Mutating a nanobody against a UPF0033 domain-containing protein

A methionine on a helix lay at the centre of the site that this nanobody covered on its target, a UPF0033 domain-containing protein. Around it were lysines, glutamates and the hydrophobic side chains of a neighbouring strand. Nothing was measured in a laboratory: every structure and every outcome came from computation.

The target sequence was: MVKINALKGQKIIFDEFKTNCGDLMAEQKIDVKGETCPVPLVEARKALRKAAPGDIVEIEGTHPASKKEIPMAVEALGLELVDIQEKNGIWTIKIRK

The starting nanobody was: QVKLQQSGGGLVQPGGSLRLSCAASESISKFNALGWYRQAPGNQRELVATIFSGGVLDYADSVKGRFTISRDNAKNTVYLQMNNLEPGDTAVYYCNLARMDEDGHFEEYWGQGTQVTVSS

Folding the sequences together gives this model.
């Protein structure tokens, strides 16, 4: 079960941290461009549940309401919202687990 | 229920400034997203600015550098300072306070709306 994002192309491969003594801080990149409620929030939550403490989860999307809801969910979970950026209608939200 | 009272709109000439205020009936520290939206006739309501409780800001590209969102927790008030106004900024402006719990239960409250008109 390496594939995520059943909706669109890009997948994050977890193989790079399979080692038994590896990096404690991995990055996951989630692509939810073109998706609308509730998919972007659902996928963000799934990625955060799988991430180890200290990992970075970066989510890229286009749905305006999700650009607000994902940061709110992050803060409600007591996690760190690192950054929000947008270029050409594509937003990116960076979260630390 | 939380009530939001807006003030500060009006008619200004291009290049002018206005400050919008949004006073809440309860502590704004209970919300993790405080924001301003606007709606021009015939358009969808769009984001202008949001401040999240952790301090991260999100501005619409069209207002970056001209508008500033801020908060005064002691007065339970959210502000939008609008400088260098353009005719394209003409709209009804709405404040929005929102919160979400760990289970994803969402609550939000809207102000009554304030007209801003930028015209020569």
């Amino acid at each position: 079960m390496v594939k995520i994002n059943a909706l669109k192309g890009q997948k994050i491969i977890f193989d790079e941290f399979k080692t038994n003594c590896g990096d404690l801080m991995a990055e996951q990149k989630i692509d939810v461009k073109g998706e609308t409620c509730p998919v972007p929030l659902v996928e963000a939550r799934k990625a955060l549940r799988k991430a180890a403490p200290g990992d970075i989860v970066e989510i890229e999307g286009t749905h305006p309401a999700s650009k607000k809801e994902i940061p709110m969910a992050v803060e409600a979970l007591g996690l760190e919202l690192v950054d929000i950026q947008e270029k050409n209608g594509i937003w990116t939200i960076k979260i630390r687990k | 229920q939380v009530k939001l009272q807006q003030s500060g709109g009006g008619l200004v000439q291009p290049g002018g400034s206005l400050r919008l205020s949004c006073a809440a009936s309860e502590s704004i520290s209970k919300f993790n997203a405080l924001g301003w939206y606007r709606q021009a006739p015939g358009n969808q309501r769009e984001l202008v600015a949001t401040i999240f409780s952790g301090g991260v800001l999100d501005y619409a590209d069209s207002v970056k550098g001209r508008f500033t969102i801020s908060r005064d927790n002691a007065k339970n008030t959210v502000y939008l300072q609008m400088n260098n106004l353009e005719p394209g900024d003409t709209a009804v402006y709405y404040c929005n306070l929102a919160r979400m719990d760990e289970d994803g239960h969402f609550e939000e409250y809207w102000g009554q709306g304030t007209q801003v008109t930028v015209s020569s």

With residues numbered sequentially along each chain, not by an antibody scheme, that methionine was Met72. The nanobody approached it with all three binding loops, CDR1, CDR2 and CDR3. Each trial mutated the current lead, meaning the best nanobody so far.

The first trial changed Phe52 to Glu in CDR2, where the phenyl ring had rested against the target's Pro71, Met72, Leu81 and Ile84. Predicted affinity decreased sharply, and the starting design stayed. No reliable binding arrangement emerged, probably because a charged carboxylate is costly to bury among hydrophobic side chains.

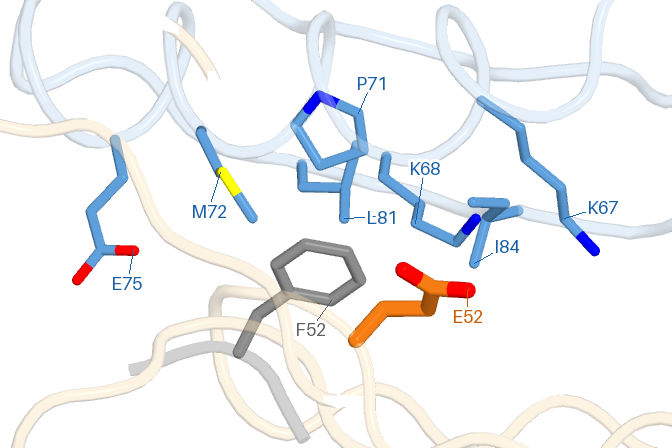
Phe52 to Glu, with the old side chain in gray, the new one in orange, and target residues including Pro71, Met72, Leu81 and Ile84 in blue. Only one of the repeated predictions is pictured each time, with dashes for its possible hydrogen bonds; the text goes by what most predictions agree on, which may be fewer bonds.

The second trial combined Phe52 to Asn with two CDR3 mutations, Glu102 to Lys and Gly104 to Leu. Glu102 had touched the target's Leu77, while Gly104 only grazed its Arg45. The calculation strongly disfavored the set, and it was dropped. The nanobody could not be placed with confidence. Losing the ring again was a plausible cause, although the three effects could not be separated.

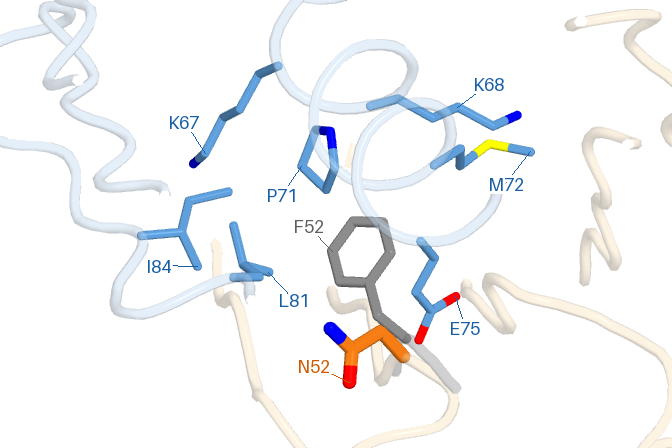
Phe52 to Asn, beside target Pro71, Met72, Leu81 and Ile84.

The third trial changed Gly104 to Phe alone, at the position that had scarcely reached the target's Arg45. The modelled interface improved, and this design became the current lead. The new ring lay against target Leu41, Arg45, Ala73 and Leu77. Glycine has no side chain, so the gain probably came from covering a largely nonpolar surface that had been left open.

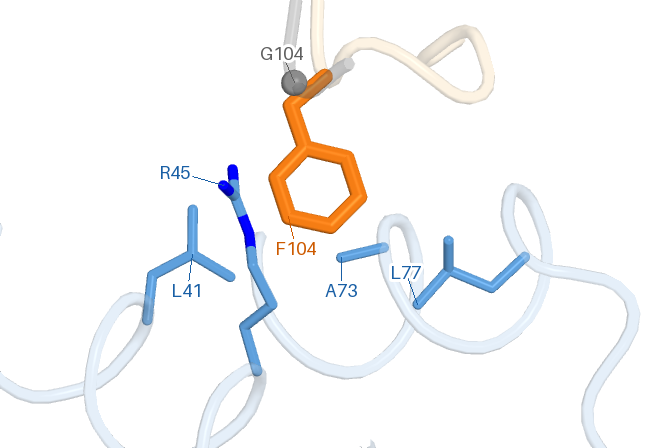
Gly104 to Phe, with target Leu41, Arg45, Ala73 and Leu77.

Next came Asn32 to Tyr in CDR1. The asparagine had touched the target's Met72 and hydrogen-bonded to its backbone. A large decrease in predicted affinity left the lead unchanged. Tyrosine reached target Met72, Glu75 and Ala76 but lacked that bond. Elsewhere, the nanobody's Phe52 lost contact with Met72, and its Ser53 lost a backbone hydrogen bond to Glu75. The bulky ring seemed to gain its contacts by displacing its neighbours.

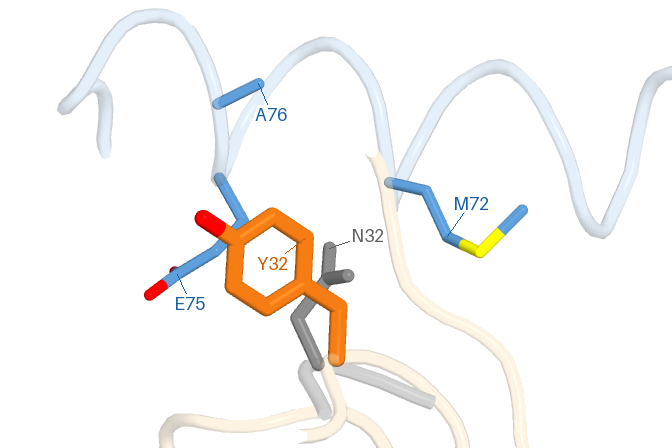
Asn32 to Tyr, with target Met72, Glu75 and Ala76.

The fifth trial paired Ser53 to Ile with Gly54 to Lys. Both CDR2 residues had hydrogen-bonded to the target's Glu75 through their backbones, and the serine through its hydroxyl too. The pair was disfavored by the calculation and set aside. Both backbone bonds survived and both new side chains touched Glu75, but the hydroxyl bond was gone, as were the bonds from nanobody Asn32 and Tyr37 to target Met72 and Lys68. Larger residues here may have shifted how the nanobody sat.

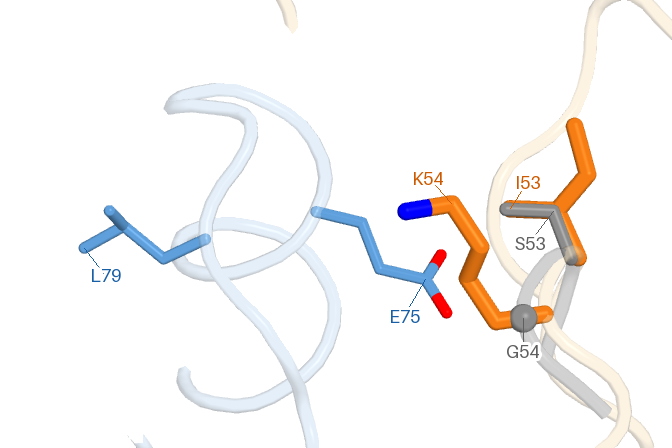
Ser53 to Ile and Gly54 to Lys, near target Glu75 and Leu79.

In the sixth trial, Asn32 to Tyr was joined by His105 to Asn. Asn32 had bonded to the backbone of target Met72, whereas His105 in CDR3 had no consistent partner. The modelled interface deteriorated badly, so the lead stood. Asn105 found no partner either, and the nanobody again lost the Phe52 contact with target Met72 and the Ser53 backbone bond to target Glu75. The repeated pattern pointed to the tyrosine.

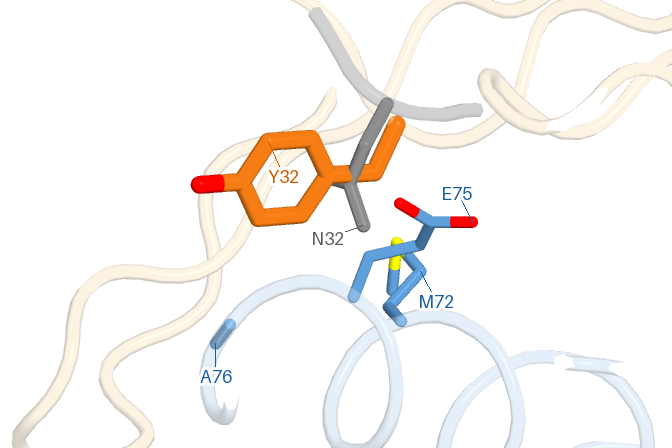
Asn32 to Tyr in the sixth trial, beside target Met72, Glu75 and Ala76.

The seventh trial made Asn32 to Thr and Ser53 to Pro, replacing hydrogen-bond partners of the target's Met72 and Glu75, respectively. Predicted affinity decreased, and neither mutation was kept. Both new residues merely touched Glu75, and nanobody Gly54 lost its bond to that glutamate as well. Proline has no backbone NH to donate and restricts a loop's shape, which could explain the loss, though threonine may have contributed.

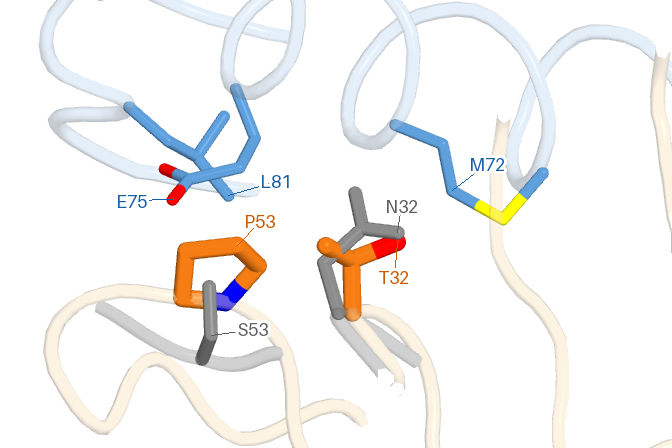
Asn32 to Thr and Ser53 to Pro, with target Met72, Glu75 and Leu81.

Met100 to Leu followed, at a CDR3 position that had spanned the target's Glu69, Met72 and Ala73. The calculation disfavored it, and methionine stayed. Leucine kept Met72 and Ala73 but missed Glu69, and nanobody Asn32 lost its bond to the target backbone. A shorter, branched side chain probably followed the helix less well than flexible methionine.

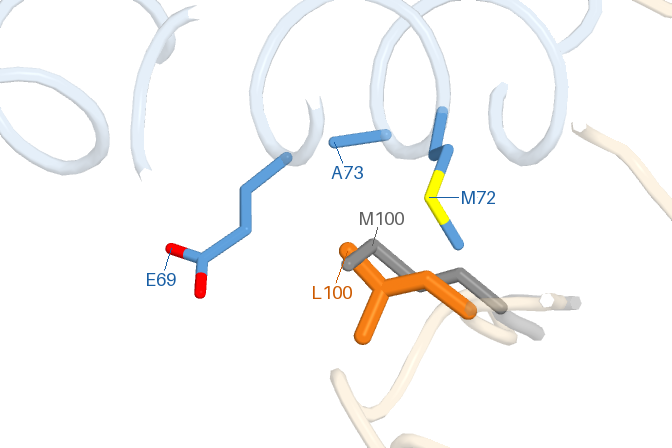
Met100 to Leu, alongside target Glu69, Met72 and Ala73.

The ninth trial changed Val56 to Glu in CDR2. Valine had leaned on Leu81, Asp83 and Ile84 of the target's strand. The modelled interface deteriorated, and the mutation was discarded. Glutamate still touched Leu81 and Ile84, but it brought a negative charge close to Asp83, making repulsion a likely reason.

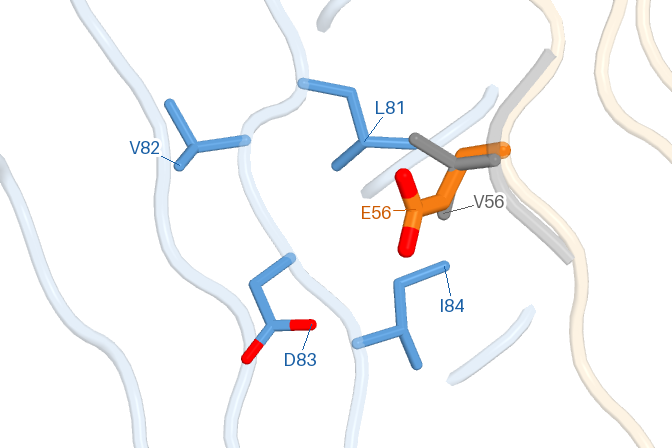
Val56 to Glu, with target Leu81, Val82, Asp83 and Ile84.

The tenth trial altered CDR2 with Ser53 to Lys, Asp58 to Ser and Tyr59 to Phe. Ser53 had bonded to target Glu75, Asp58 had formed a salt bridge with target Lys67, and Tyr59 had made no lasting contact. Predicted affinity increased, and all three entered the current lead. Lys53 kept the backbone bond to Glu75, Ser58 touched target Ile84, and the backbone of Phe59 bonded to Lys67. The loop may have settled better, with Lys53 adding a positive charge near an acidic residue. No single mutation could be credited, but together they outweighed the loss of a salt bridge and a hydroxyl bond.

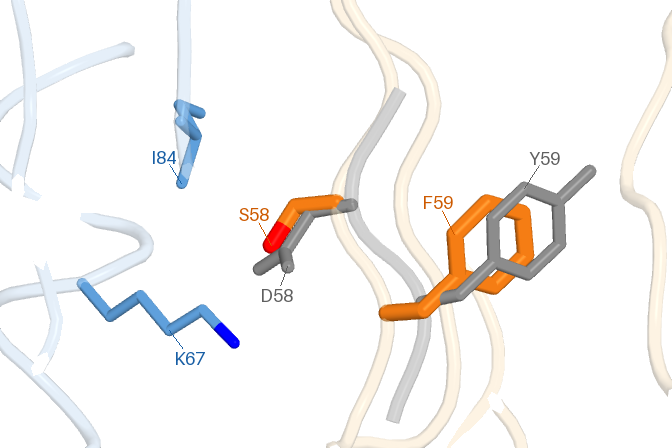
Asp58 to Ser and Tyr59 to Phe, near target Lys67 and Ile84.

The eleventh trial combined Val56 to Pro, Phe104 to Ile and Phe106 to Leu. On the target, Val56 had touched Leu81 and Ile84, Phe104 had covered the patch around Leu77, and Phe106 had met Met72. The calculation heavily disfavored this variant, and the lead was retained. Pro56 lost Ile84, Ile104 reached only target Ala73, and Leu106 stayed on Met72. Thinner hydrophobic coverage in two places was a plausible cause, despite some new contacts elsewhere.

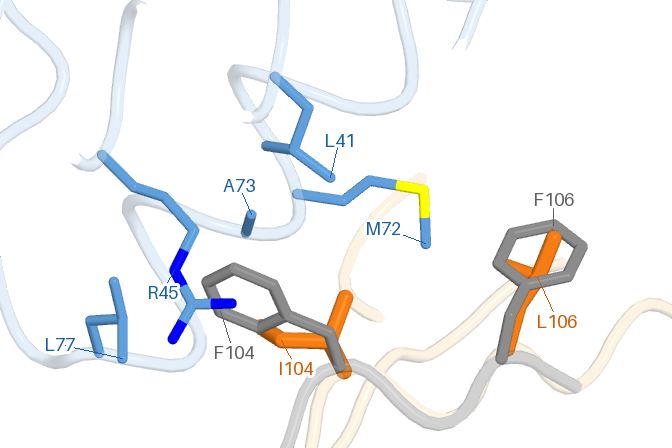
Phe104 to Ile and Phe106 to Leu, with target Leu41, Arg45, Met72, Ala73 and Leu77.

The twelfth trial changed Phe52 to Ile, within the pocket formed by the target's Pro71, Met72, Leu81 and Ile84. Predicted affinity fell steeply, so phenylalanine remained. The complex had no dependable structure to inspect. Since isoleucine is also nonpolar, the result suggested that the ring's flat shape and reach mattered along with its hydrophobicity.

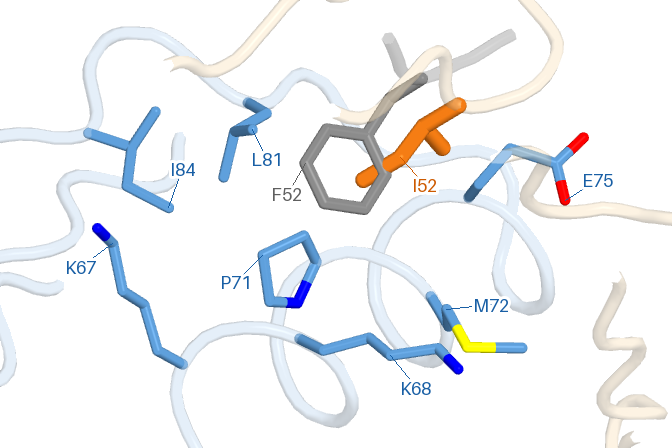
Phe52 to Ile, among target Pro71, Met72, Leu81 and Ile84.

Phe52 to Asn, Lys53 to His and Asn96 to Glu made up the thirteenth trial. Phe52 had filled that pocket, the Lys53 backbone had bonded to target Glu75, and Asn96 in CDR3 had bonded to target Lys68. The modelled interface deteriorated severely, and nothing was carried forward. Placement was too uncertain to show whether Glu96 could pair with Lys68. The same uncertainty had followed each earlier removal of the ring, making that the main suspect.

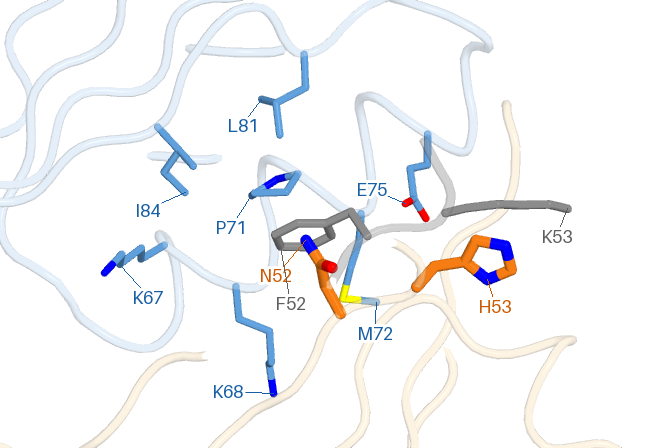
Phe52 to Asn and Lys53 to His, with target Pro71, Met72, Glu75, Leu81 and Ile84.

The fourteenth trial paired Phe52 to Tyr with Asn96 to Phe, again replacing the pocket residue and a hydrogen-bond partner of target Lys68. Predicted affinity decreased, leaving the lead as it was. Tyr52 kept the target's Pro71, Leu81 and Ile84 but lost Met72, while Phe96 touched Lys68 without bonding to it. Either the added hydroxyl or the missing hydrogen bond could have been responsible.

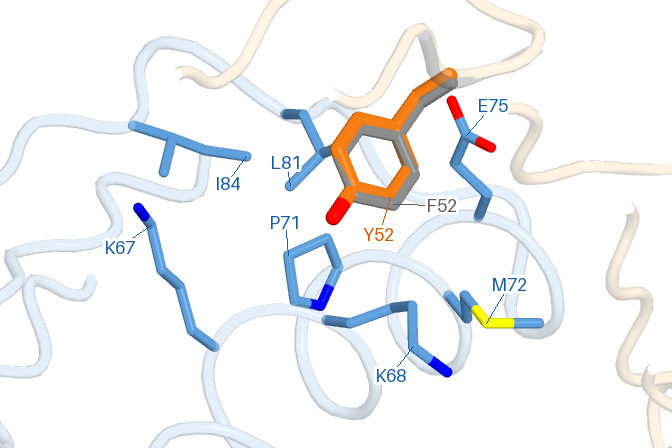
Phe52 to Tyr, near target Lys68, Pro71, Met72, Leu81 and Ile84.

The fifteenth trial made Phe104 to Leu and Phe106 to Tyr. The first ring had covered target Leu41, Arg45, Ala73 and Leu77, and the second had rested on target Met72. The calculation favored the pair, and both joined the current lead. Leu104 held all of its patch except Leu41. Tyr106 kept Met72 and added a hydrogen bond to target Lys68, while nanobody Met100 gained target Ala76. The new bond, made with little sacrifice of packing, was a reasonable explanation, though neither mutation was tested alone.

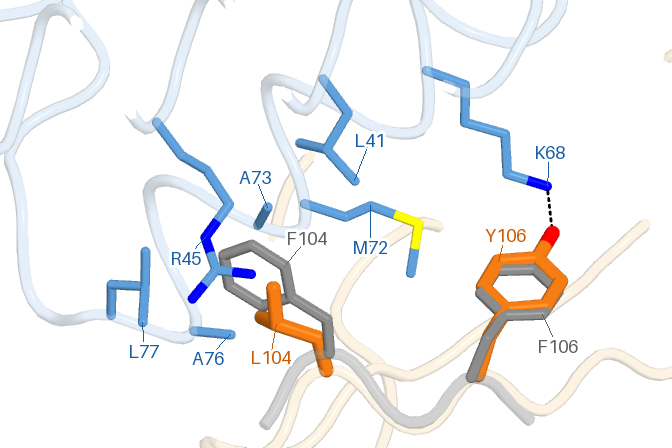
Phe104 to Leu and Phe106 to Tyr, with target Arg45, Lys68, Met72, Ala73 and Leu77.

The sixteenth trial changed Phe52 to Trp, enlarging the ring that lay against target Pro71, Met72, Leu81 and Ile84. Predicted affinity decreased greatly, and the mutation was rejected. Tryptophan kept all those partners and added target Lys68, so the contacts did not explain the result. The larger ring may simply have fitted with more strain.

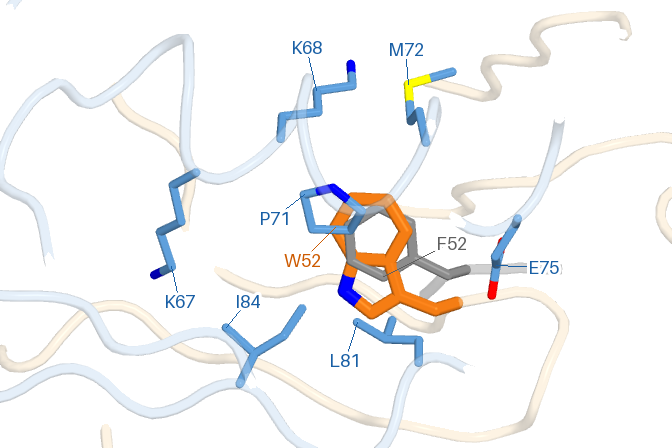
Phe52 to Trp, beside target Lys68, Pro71, Met72, Leu81 and Ile84.

The seventeenth trial brought together Ala33 to Leu in CDR1, Phe59 to Glu and Met100 to Val. Ala33 had touched target Met72, the Phe59 backbone had bonded to target Lys67, and Met100 had lain along target Met72, Ala73 and Ala76. The combination was strongly disfavored by the calculation, and the lead held. No trustworthy arrangement emerged, so crowding at position 33 and lost reach at position 100 remained only guesses.

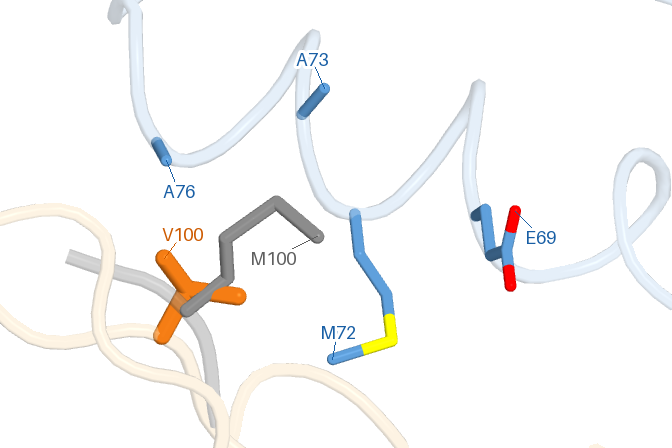
Met100 to Val, with target Glu69, Met72, Ala73 and Ala76.

The best design was therefore that of the fifteenth trial, which differed from the start by Ser53 to Lys, Asp58 to Ser, Tyr59 to Phe, Gly104 to Leu and Phe106 to Tyr. Its predicted affinity was far above that of the starting nanobody, although confidence in its modelled interface was only moderate.

Its sequence was: QVKLQQSGGGLVQPGGSLRLSCAASESISKFNALGWYRQAPGNQRELVATIFKGGVLSFADSVKGRFTISRDNAKNTVYLQMNNLEPGDTAVYYCNLARMDEDLHYEEYWGQGTQVTVSS

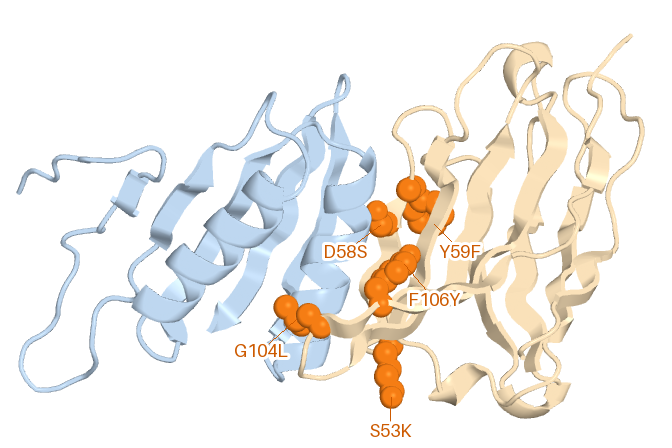
The whole final complex, with the target in pale blue, the nanobody in pale orange and the side chains that differ from the start as orange spheres.

Against this target, the predictions favored above all a phenylalanine at binder position 52, set among target Pro71, Met72, Leu81 and Ile84. The preferred design surrounded Met72 with compact Asn32, Ala33 and Ala98, flexible Met100 and an aromatic ring at 106, and covered target Arg45, Ala73 and Leu77 with leucine or phenylalanine at 104. Polar contacts bordered this core: the binder's backbone at 53 and 54 held target Glu75, its backbone at 59 held target Lys67, and its Tyr37, Asn96, Tyr106 and Glu108 engaged target Lys68. The predictions disfavored every tested replacement of binder Phe52, a bulky ring at 32, a negative charge at 56 and a shorter, branched residue at 100. Proline at 53 or 56 also looked best avoided, though each was tried only alongside other mutations.